Interface changes in a minibinder against ribosomal protein uS3c

The binder covers a stretch of β-sheet, its exposed edge and a neighbouring helical patch on small ribosomal subunit protein uS3c from Phaseolus angularis. Its first helix lies across the sheet, while its second strand pairs with the edge. All structures and binding effects described here are computed, not measured.

Target sequence: MGQKINPLGFRLGTTQSHDSIWFAQPTKYSENIQEDKKIRDWIKNYIQKNRRISSGVEGIGEIKIQKRIDLIQVIIYMGFPKLLIEGKPQKIEELQTNMHKKLNCVNRKLNIAIVKVTNAYKHPNILAEFIAGQLKNRVSFRKAMKKAIELTEQAGTKGVQVQIAGRIDGKEIARVEWIREGRVPLQTIRAKIEYCCYTVRTIYGVLGIKVWIFSK

Starting binder, 85 residues: GDDDFFGDDEVSYAMVEMIVKFYAEELNFSPEQIRLLRRALRRLFRASKEERERLLRIFQKLLKKQGLTMRMKFGPKSFEIEIER

Predicted structure:
Amino acid sequence: MGQKINPLGFRLGTTQSHDSIWFAQPTKYSENIQEDKKIRDWIKNYIQKNRRISSGVEGIGEIKIQKRIDLIQVIIYMGFPKLLIEGKPQKIEELQTNMHKKLNCVNRKLNIAIVKVTNAYKHPNILAEFIAGQLKNRVSFRKAMKKAIELTEQAGTKGVQVQIAGRIDGKEIARVEWIREGRVPLQTIRAKIEYCCYTVRTIYGVLGIKVWIFSK
Amino acid sequence: GDDDFFGDDEVSYAMVEMIVKFYAEELNFSPEQIRLLRRALRRLFRASKEERERLLRIFQKLLKKQGLTMRMKFGPKSFEIEIER
Repeated sequence: MGQKINPLGFRLGTTQSHDSIWFAQPTKYSENIQEDKKIRDWIKNYIQKNRRISSGVEGIGEIKIQKRIDLIQVIIYMGFPKLLIEGKPQKIEELQTNMHKKLNCVNRKLNIAIVKVTNAYKHPNILAEFIAGQLKNRVSFRKAMKKAIELTEQAGTKGVQVQIAGRIDGKEIARVEWIREGRVPLQTIRAKIEYCCYTVRTIYGVLGIKVWIFSK
Repeated sequence: GDDDFFGDDEVSYAMVEMIVKFYAEELNFSPEQIRLLRRALRRLFRASKEERERLLRIFQKLLKKQGLTMRMKFGPKSFEIEIER
């Protein structure tokens, strides 16, 4: 069973698998962890910069990395990969070339797989990015949360909880607003609850978005 | 072949298993659907450039009989996949 440990103890279990698989023992374990982080951060940043006309979507659900001495394979799970593949097919080659330059392992092959997520709004990372986009477009907190819940319900989730904390609608006093719909059995050890915490910077400070999704 | 996306190794099989597991959970696959997708991806990733389009059409038909629509695009060192019911 894959594990994502929540440092604040908000979840009693997770079904997430490892985000990286190394097919040979690394000679320098800390350097490989740092390399995986560089790859993930660079991909996230690149995709955010190159979403010129987003369909209002939808970032990266998950990045899996598979490594060997002579090969790095990256699997990017995306909700709507339109901006990277269908709109400009050369963007994948550009992403690969730029990432290869950023890595110090010039003798390794780099292969990229993009897997379209069938039900994008069942993934908390994508839902949190949607909420953040709504807030940056000055949609009220409650409208953004209700729209997010509607989208995830249409994707077939059994339950969702959304929480936004910070200076809500730019007001001086920080508050916490949340909405729960359906079943979110946070006290059930075997329940598959997926969680994301997302940070949004505003002119009034930082907002925290937390999303819990129960799909089964 | 010289144009295959992957070499024949553990990394190729692990990627196939990750993609199969992902869609099996997303779309609630039957065991037959799992076996068919796994076979399809393993064959496609090893296929030469000339064989790949033919094999893709064959496996798309077989998957369609199992209620699955698969779309793939291959680049020189990349691919995209989407599967839906």

Each mutant is made from and compared with the template, the best design so far. Changed residues belong to the binder, and the partners they contact belong to the target.

Mutant 1. Ile81Met changes a strand residue that touches target Val115 and shares backbone hydrogen bonds with Ile114 and Lys116. The mutant is expected to fall short of the template in binding and is dropped. It cannot be placed reliably, which suggests that β-branched isoleucine supports the strand pairing better than flexible methionine.

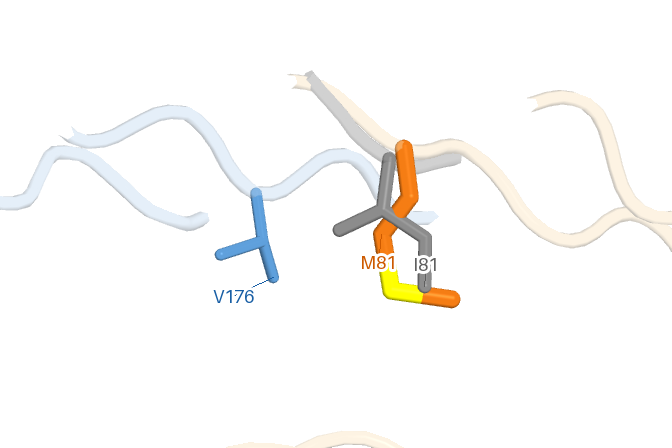
Ile81Met near target Val176, with the old binder overlaid on the new pose, the old side chain gray, the new one orange and target residues blue. Dashes in these pictures mark polar contacts in a single prediction; the text goes by what most predictions agree on, which may be fewer bonds.

Mutant 2. Glu26Gln + Pro76Phe replaces a helix glutamate hydrogen-bonded to target His123 and a loop proline resting on Glu93. The pair increases predicted affinity and is kept. Gln26 only grazes the target, whereas Phe76 lies against Glu93 and Gln96 and bonds to Glu93 through its backbone. The added packing may help, but neither change is tested alone.

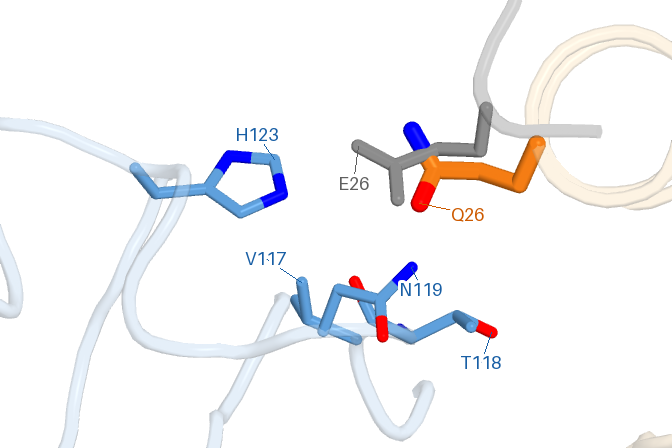
Glu26Gln beside target Val117, Thr118, Asn119 and His123.

Mutant 3. Phe5Glu + Met15Arg alters a loop residue with no lasting contact and a helix methionine lying on target Gln73, Ile75, Asn111 and Ala113. Of the two designs, the template is by far the better predicted binder and stays. The mutant finds no dependable position, possibly because a charge enters a closely packed site.

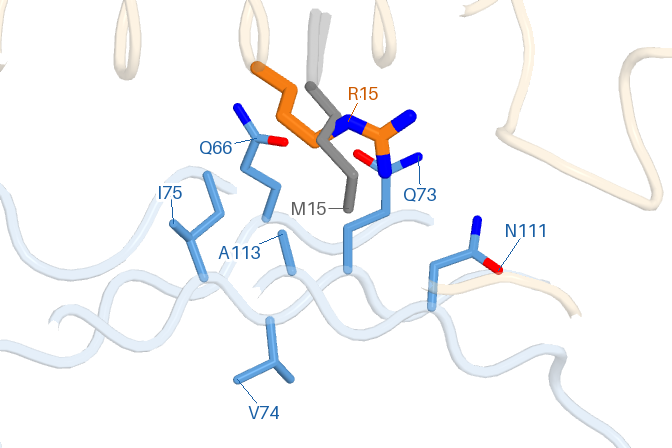
Met15Arg among target Gln73, Ile75, Asn111 and Ala113.

Mutant 4. Met15Arg alone replaces the same sheet-facing methionine. Binding is expected to fall far below that of the template, so this change is damaging by itself and is discarded. Arg15 hydrogen-bonds to target Gln73 and Asn111 and still touches Ile75, but loses Ala113. The new bonds probably cannot repay the cost of partly burying a charge.

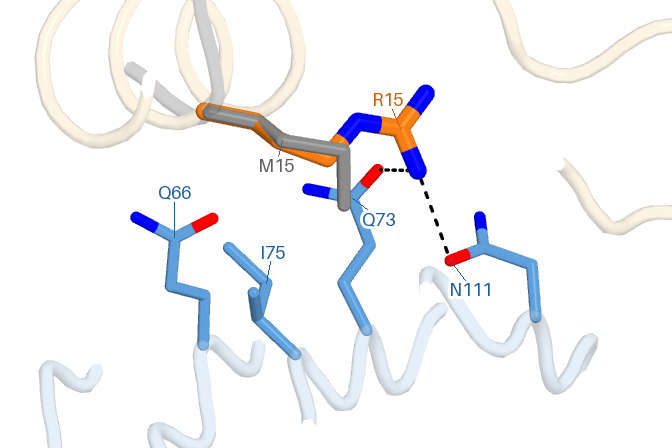
Met15Arg with target Gln66, Gln73, Ile75 and Asn111, the old binder overlaid on the new pose.

Mutant 5. Met18Trp + Phe76Asn changes a helix residue touching target Lys64, Gln66 and Ile75, and the loop ring against Glu93 and Gln96. The pair decreases modelled affinity and is dropped. The binder docks differently, with Trp18 near Gln3, Ile5 and Val176, while Asn76 has no stable partner. Added bulk, the lost ring or both could be responsible.

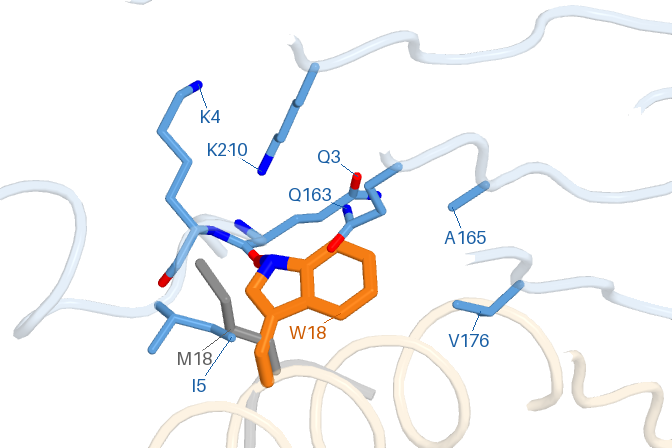
Met18Trp near target Gln3, Lys4, Ile5 and Val176, with the old binder superimposed.

Mutant 6. Gln26Leu + Glu80Tyr replaces a loosely engaged glutamine and a strand glutamate that contacts target Leu83, Leu84 and Ile114 and bonds to the Leu84 backbone. The better predicted binder is the mutant, which becomes the template. Leu26 rests on Thr118, and Tyr80 spans Pro81, Ile85, Ile114 and Lys116. Both plausibly add nonpolar packing, although their shares are unresolved.

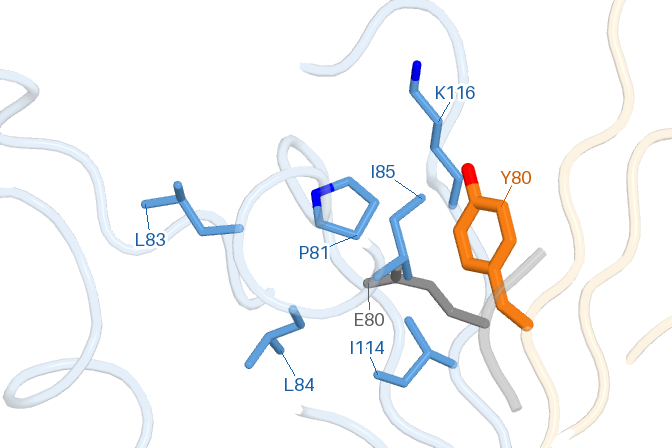
Glu80Tyr among target Pro81, Leu84, Ile85, Ile114 and Lys116.

Mutant 7. Lys73Met removes a first-strand lysine hydrogen-bonded to the backbone of target Ile85. The mutant is expected to surpass the template slightly and is carried forward. Met73 settles against Gly87, Pro89 and Ile92, a nonpolar patch that probably suits an uncharged chain.

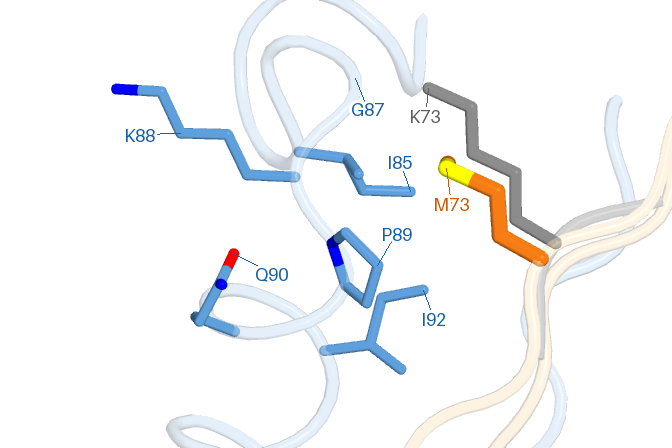
Lys73Met beside target Ile85, Gly87, Pro89 and Ile92.

Mutant 8. Lys77Arg + Tyr80Pro changes a lysine that touches target Gln96 and pairs with the Ile112 backbone, and the tyrosine covering Pro81, Ile85, Ile114 and Lys116. Together they sharply decrease predicted affinity and are dropped. No reliable binding mode emerges. Proline lacks an amide hydrogen and distorts strands, making it the likelier cause, though it is not isolated.

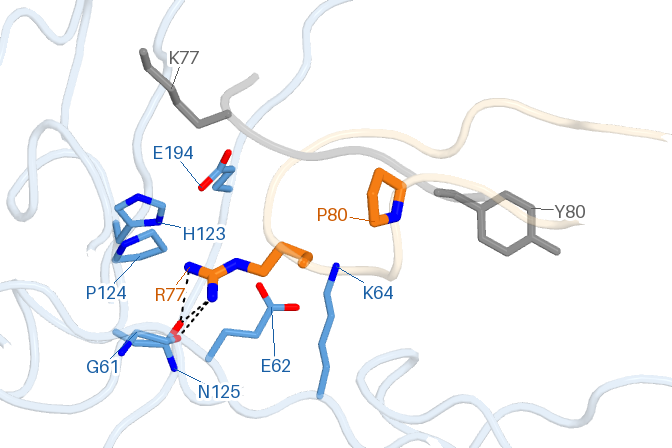
Lys77Arg + Tyr80Pro with target Glu62, Lys64 and His123, the old binder superimposed.

Mutant 9. Met18Asp shortens a side chain lying on target Ile21, Lys64, Gln66 and Ile75. Neither design is predicted to bind clearly better, so the template stays. Asp18 forms a salt bridge with Lys64 and a hydrogen bond to Tyr77, which may offset the packing lost at Ile21 and Gln66.

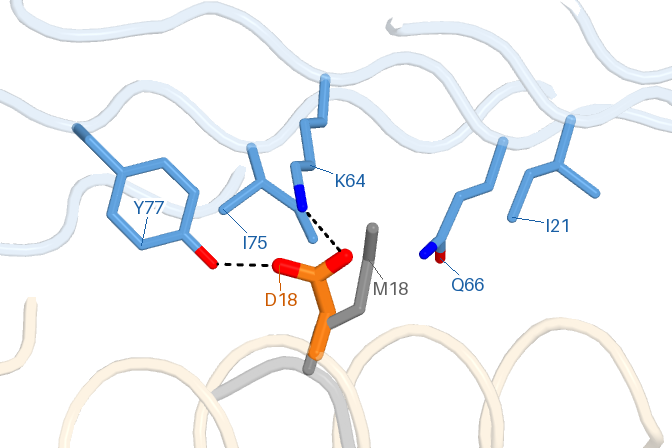
Met18Asp among target Ile21, Lys64, Gln66, Ile75 and Tyr77.

Mutant 10. Tyr80Ser removes the ring covering target Pro81, Ile85, Ile114 and Lys116. The mutant is expected to bind less well than the template and is dropped. The binder adopts another pose, with Ser80 hydrogen-bonded to Glu177. Serine is probably too small to cover the original patch.

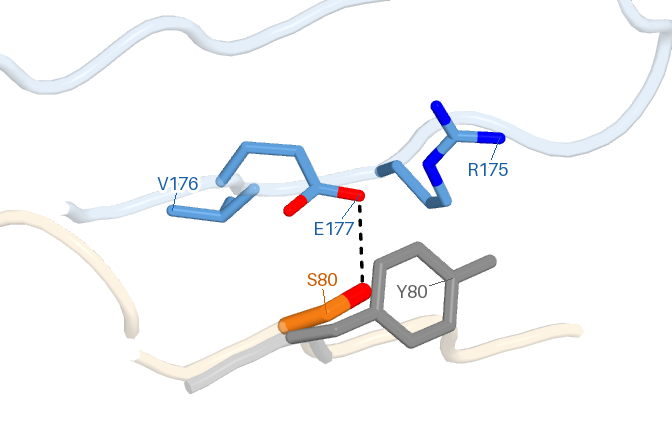
Tyr80Ser near target Arg175, Val176 and Glu177, with the old binder superimposed.

Mutant 11. Met15Pro + Tyr80Glu replaces that tyrosine and the methionine contacting target Gln66, Gln73, Ile75 and Ala113. The pair leaves predicted affinity about the same and is not adopted. Pro15 retains Gln73 and Ile75, and Glu80 reaches Pro81 and Ile114. Partial packing may suffice, but the contacts do not explain how a helix-breaking proline is tolerated.

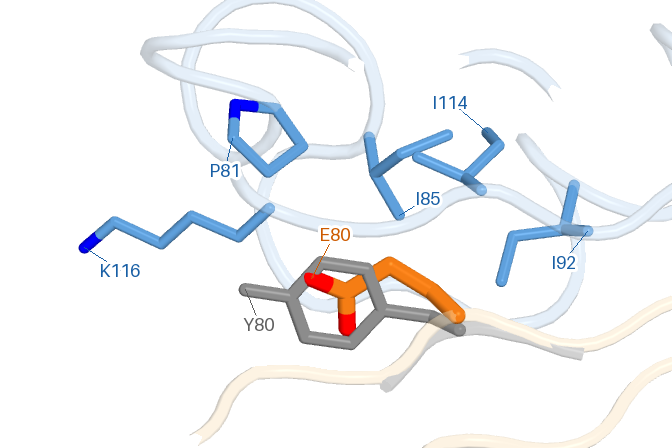
Tyr80Glu beside target Pro81, Ile85, Ile114 and Lys116.

Mutant 12. Asp9Glu + Phe76Tyr alters a loop aspartate salt-bridged to target Arg68 and the ring against Glu93 and Gln96. Neither design leads in computed binding, and the template stays. Tyr76 keeps the same contacts. Glu9 disengages, but binder Asp8 and Glu10 pair with Arg68, suggesting that neighbouring acids can substitute.

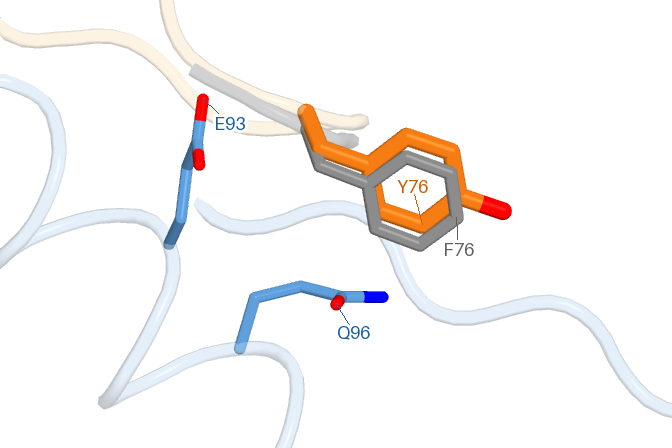
Phe76Tyr beside target Glu93 and Gln96.

Mutant 13. Ala14Gln + Tyr80Leu changes a helix alanine touching target Phe23 and the tyrosine over Pro81, Ile85, Ile114 and Lys116. The mutant is expected roughly to equal the template and is not retained. Gln14 hydrogen-bonds to Arg68, while Leu80 keeps the tyrosine's partners except Lys116, so an aromatic ring appears dispensable.

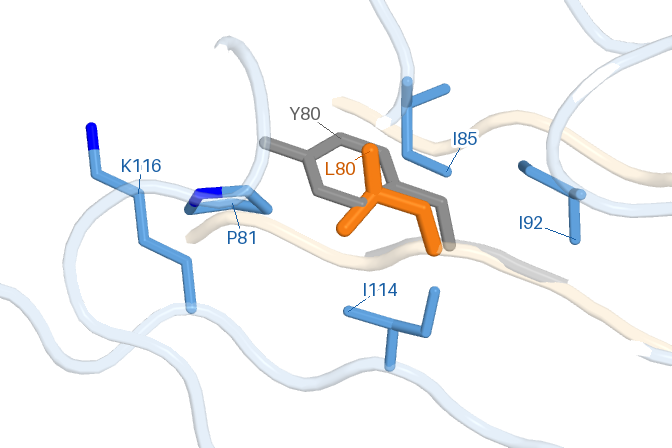
Tyr80Leu among target Pro81, Ile85, Ile92 and Ile114.

Mutant 14. Phe22Glu + Tyr23Phe changes two helix aromatics: Phe22 contacts target Tyr77, Val115 and Val117, and Tyr23 touches Val115 and hydrogen-bonds to the Lys116 backbone. The pair lowers predicted affinity and is dropped. Glu22 loses both valines and sits near like-charged target Glu62, while binder Phe23 keeps Val115 but lacks the hydrogen bond. Either change could account for the decline.

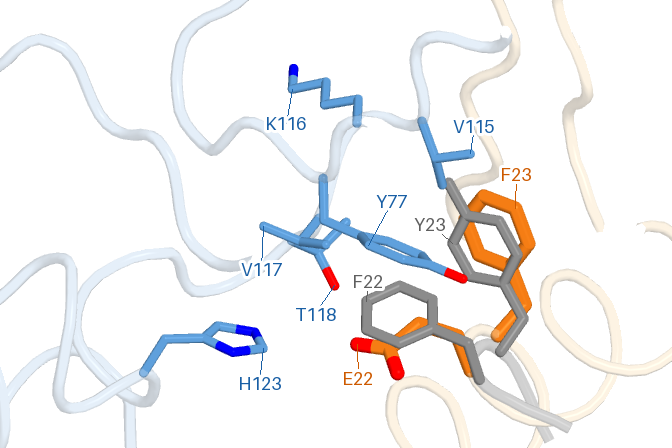
Phe22Glu + Tyr23Phe with target Tyr77, Val115, Lys116 and Val117.

Mutant 15. Tyr80Phe removes the hydroxyl from the ring on target Pro81, Ile85, Ile114 and Lys116. Neither design is the clearly better predicted binder, so tyrosine stays. Phe80 keeps all these partners, implying that the hydroxyl contributes little.

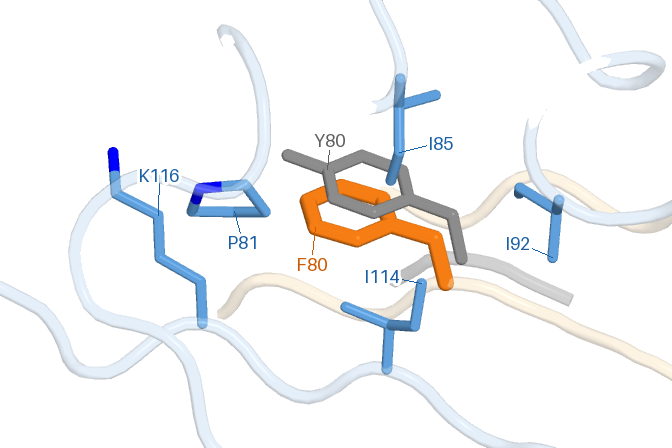
Tyr80Phe beside target Pro81, Ile85, Ile114 and Lys116.

Mutant 16. Ser78Leu enlarges a strand residue touching target Ile92 and Ile112. The mutant is expected to fall short of the template and is dropped. Leu78 additionally reaches Leu95 and Gln96, but binder Val11 loses target Phe23 and Arg68, and binder Asp9 loses its salt bridge. The extra bulk may shift the binder on the sheet.

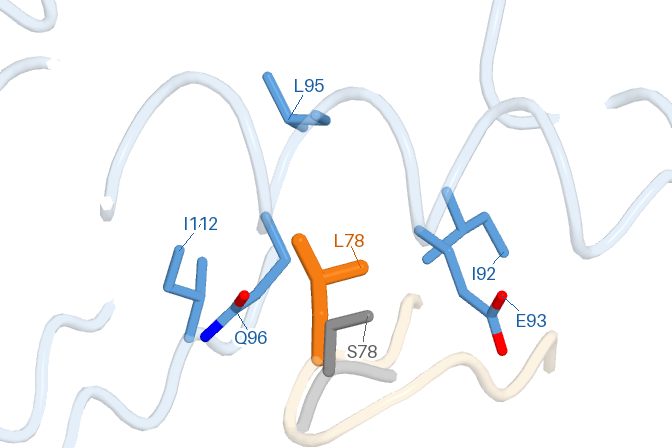
Ser78Leu among target Ile92, Leu95, Gln96 and Ile112.

Mutant 17. Tyr23Leu + Glu82Gln replaces the tyrosine that touches target Val115 and bonds to the Lys116 backbone, and a strand glutamate salt-bridged to Lys116. The pair greatly decreases predicted affinity and is discarded. The binder's position becomes uncertain, perhaps because both side-chain links to Lys116 are disrupted together.

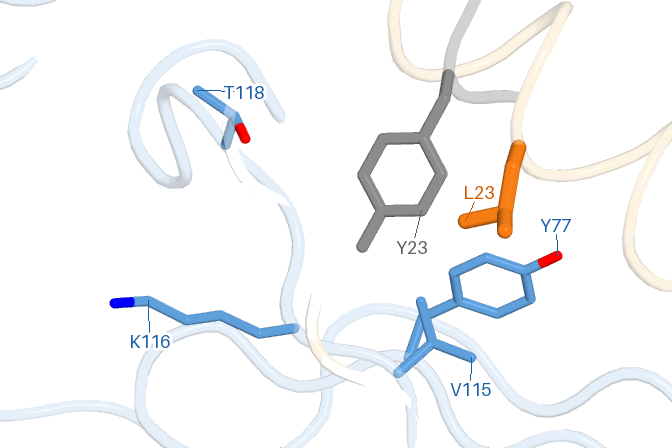
Tyr23Leu with target Tyr77, Val115, Lys116 and Thr118.

The best design is mutant 7, carrying Glu26Leu + Lys73Met + Pro76Phe + Glu80Tyr relative to the start. It is predicted to bind far better than the starting binder, with moderate confidence in the modelled interface.

Final sequence: GDDDFFGDDEVSYAMVEMIVKFYAELLNFSPEQIRLLRRALRRLFRASKEERERLLRIFQKLLKKQGLTMRMMFGFKSFYIEIER

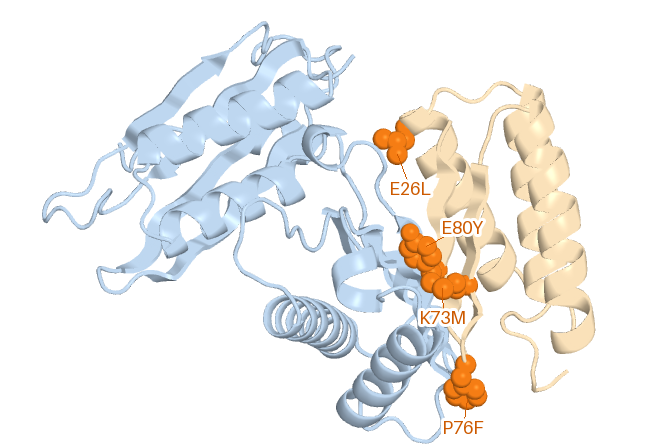
The final complex, with the target pale blue, the binder pale orange and side chains that differ from the start as orange spheres.

The predictions favor a binder whose residues 77, 79 and 81 pair with the backbone of target Ile112, Ile114 and Lys116. Along this segment they prefer isoleucine to methionine at 81 and small serine to leucine at 78. Position 80 appears to need enough reach for target Pro81 and Ile114: tyrosine and phenylalanine serve, as do leucine and glutamate in double mutants, whereas serine fares worse and proline is suspect. Over the target's helical patch, methionine at 73 helps slightly, and either aromatic tested at 76 fits.

On the binder helix, the predictions favor keeping Phe22 and Tyr23 over target Val115, with Tyr23 and the strand's Glu82 holding target Lys116, and Leu26 against target Thr118, although this evidence comes from paired changes. Position 18 accepts methionine or an aspartate that pairs with target Lys64, while position 15 is best kept nonpolar. The main things to avoid are arginine at 15, added bulk at 78 and, less certainly, tryptophan at 18 or an acid at 22.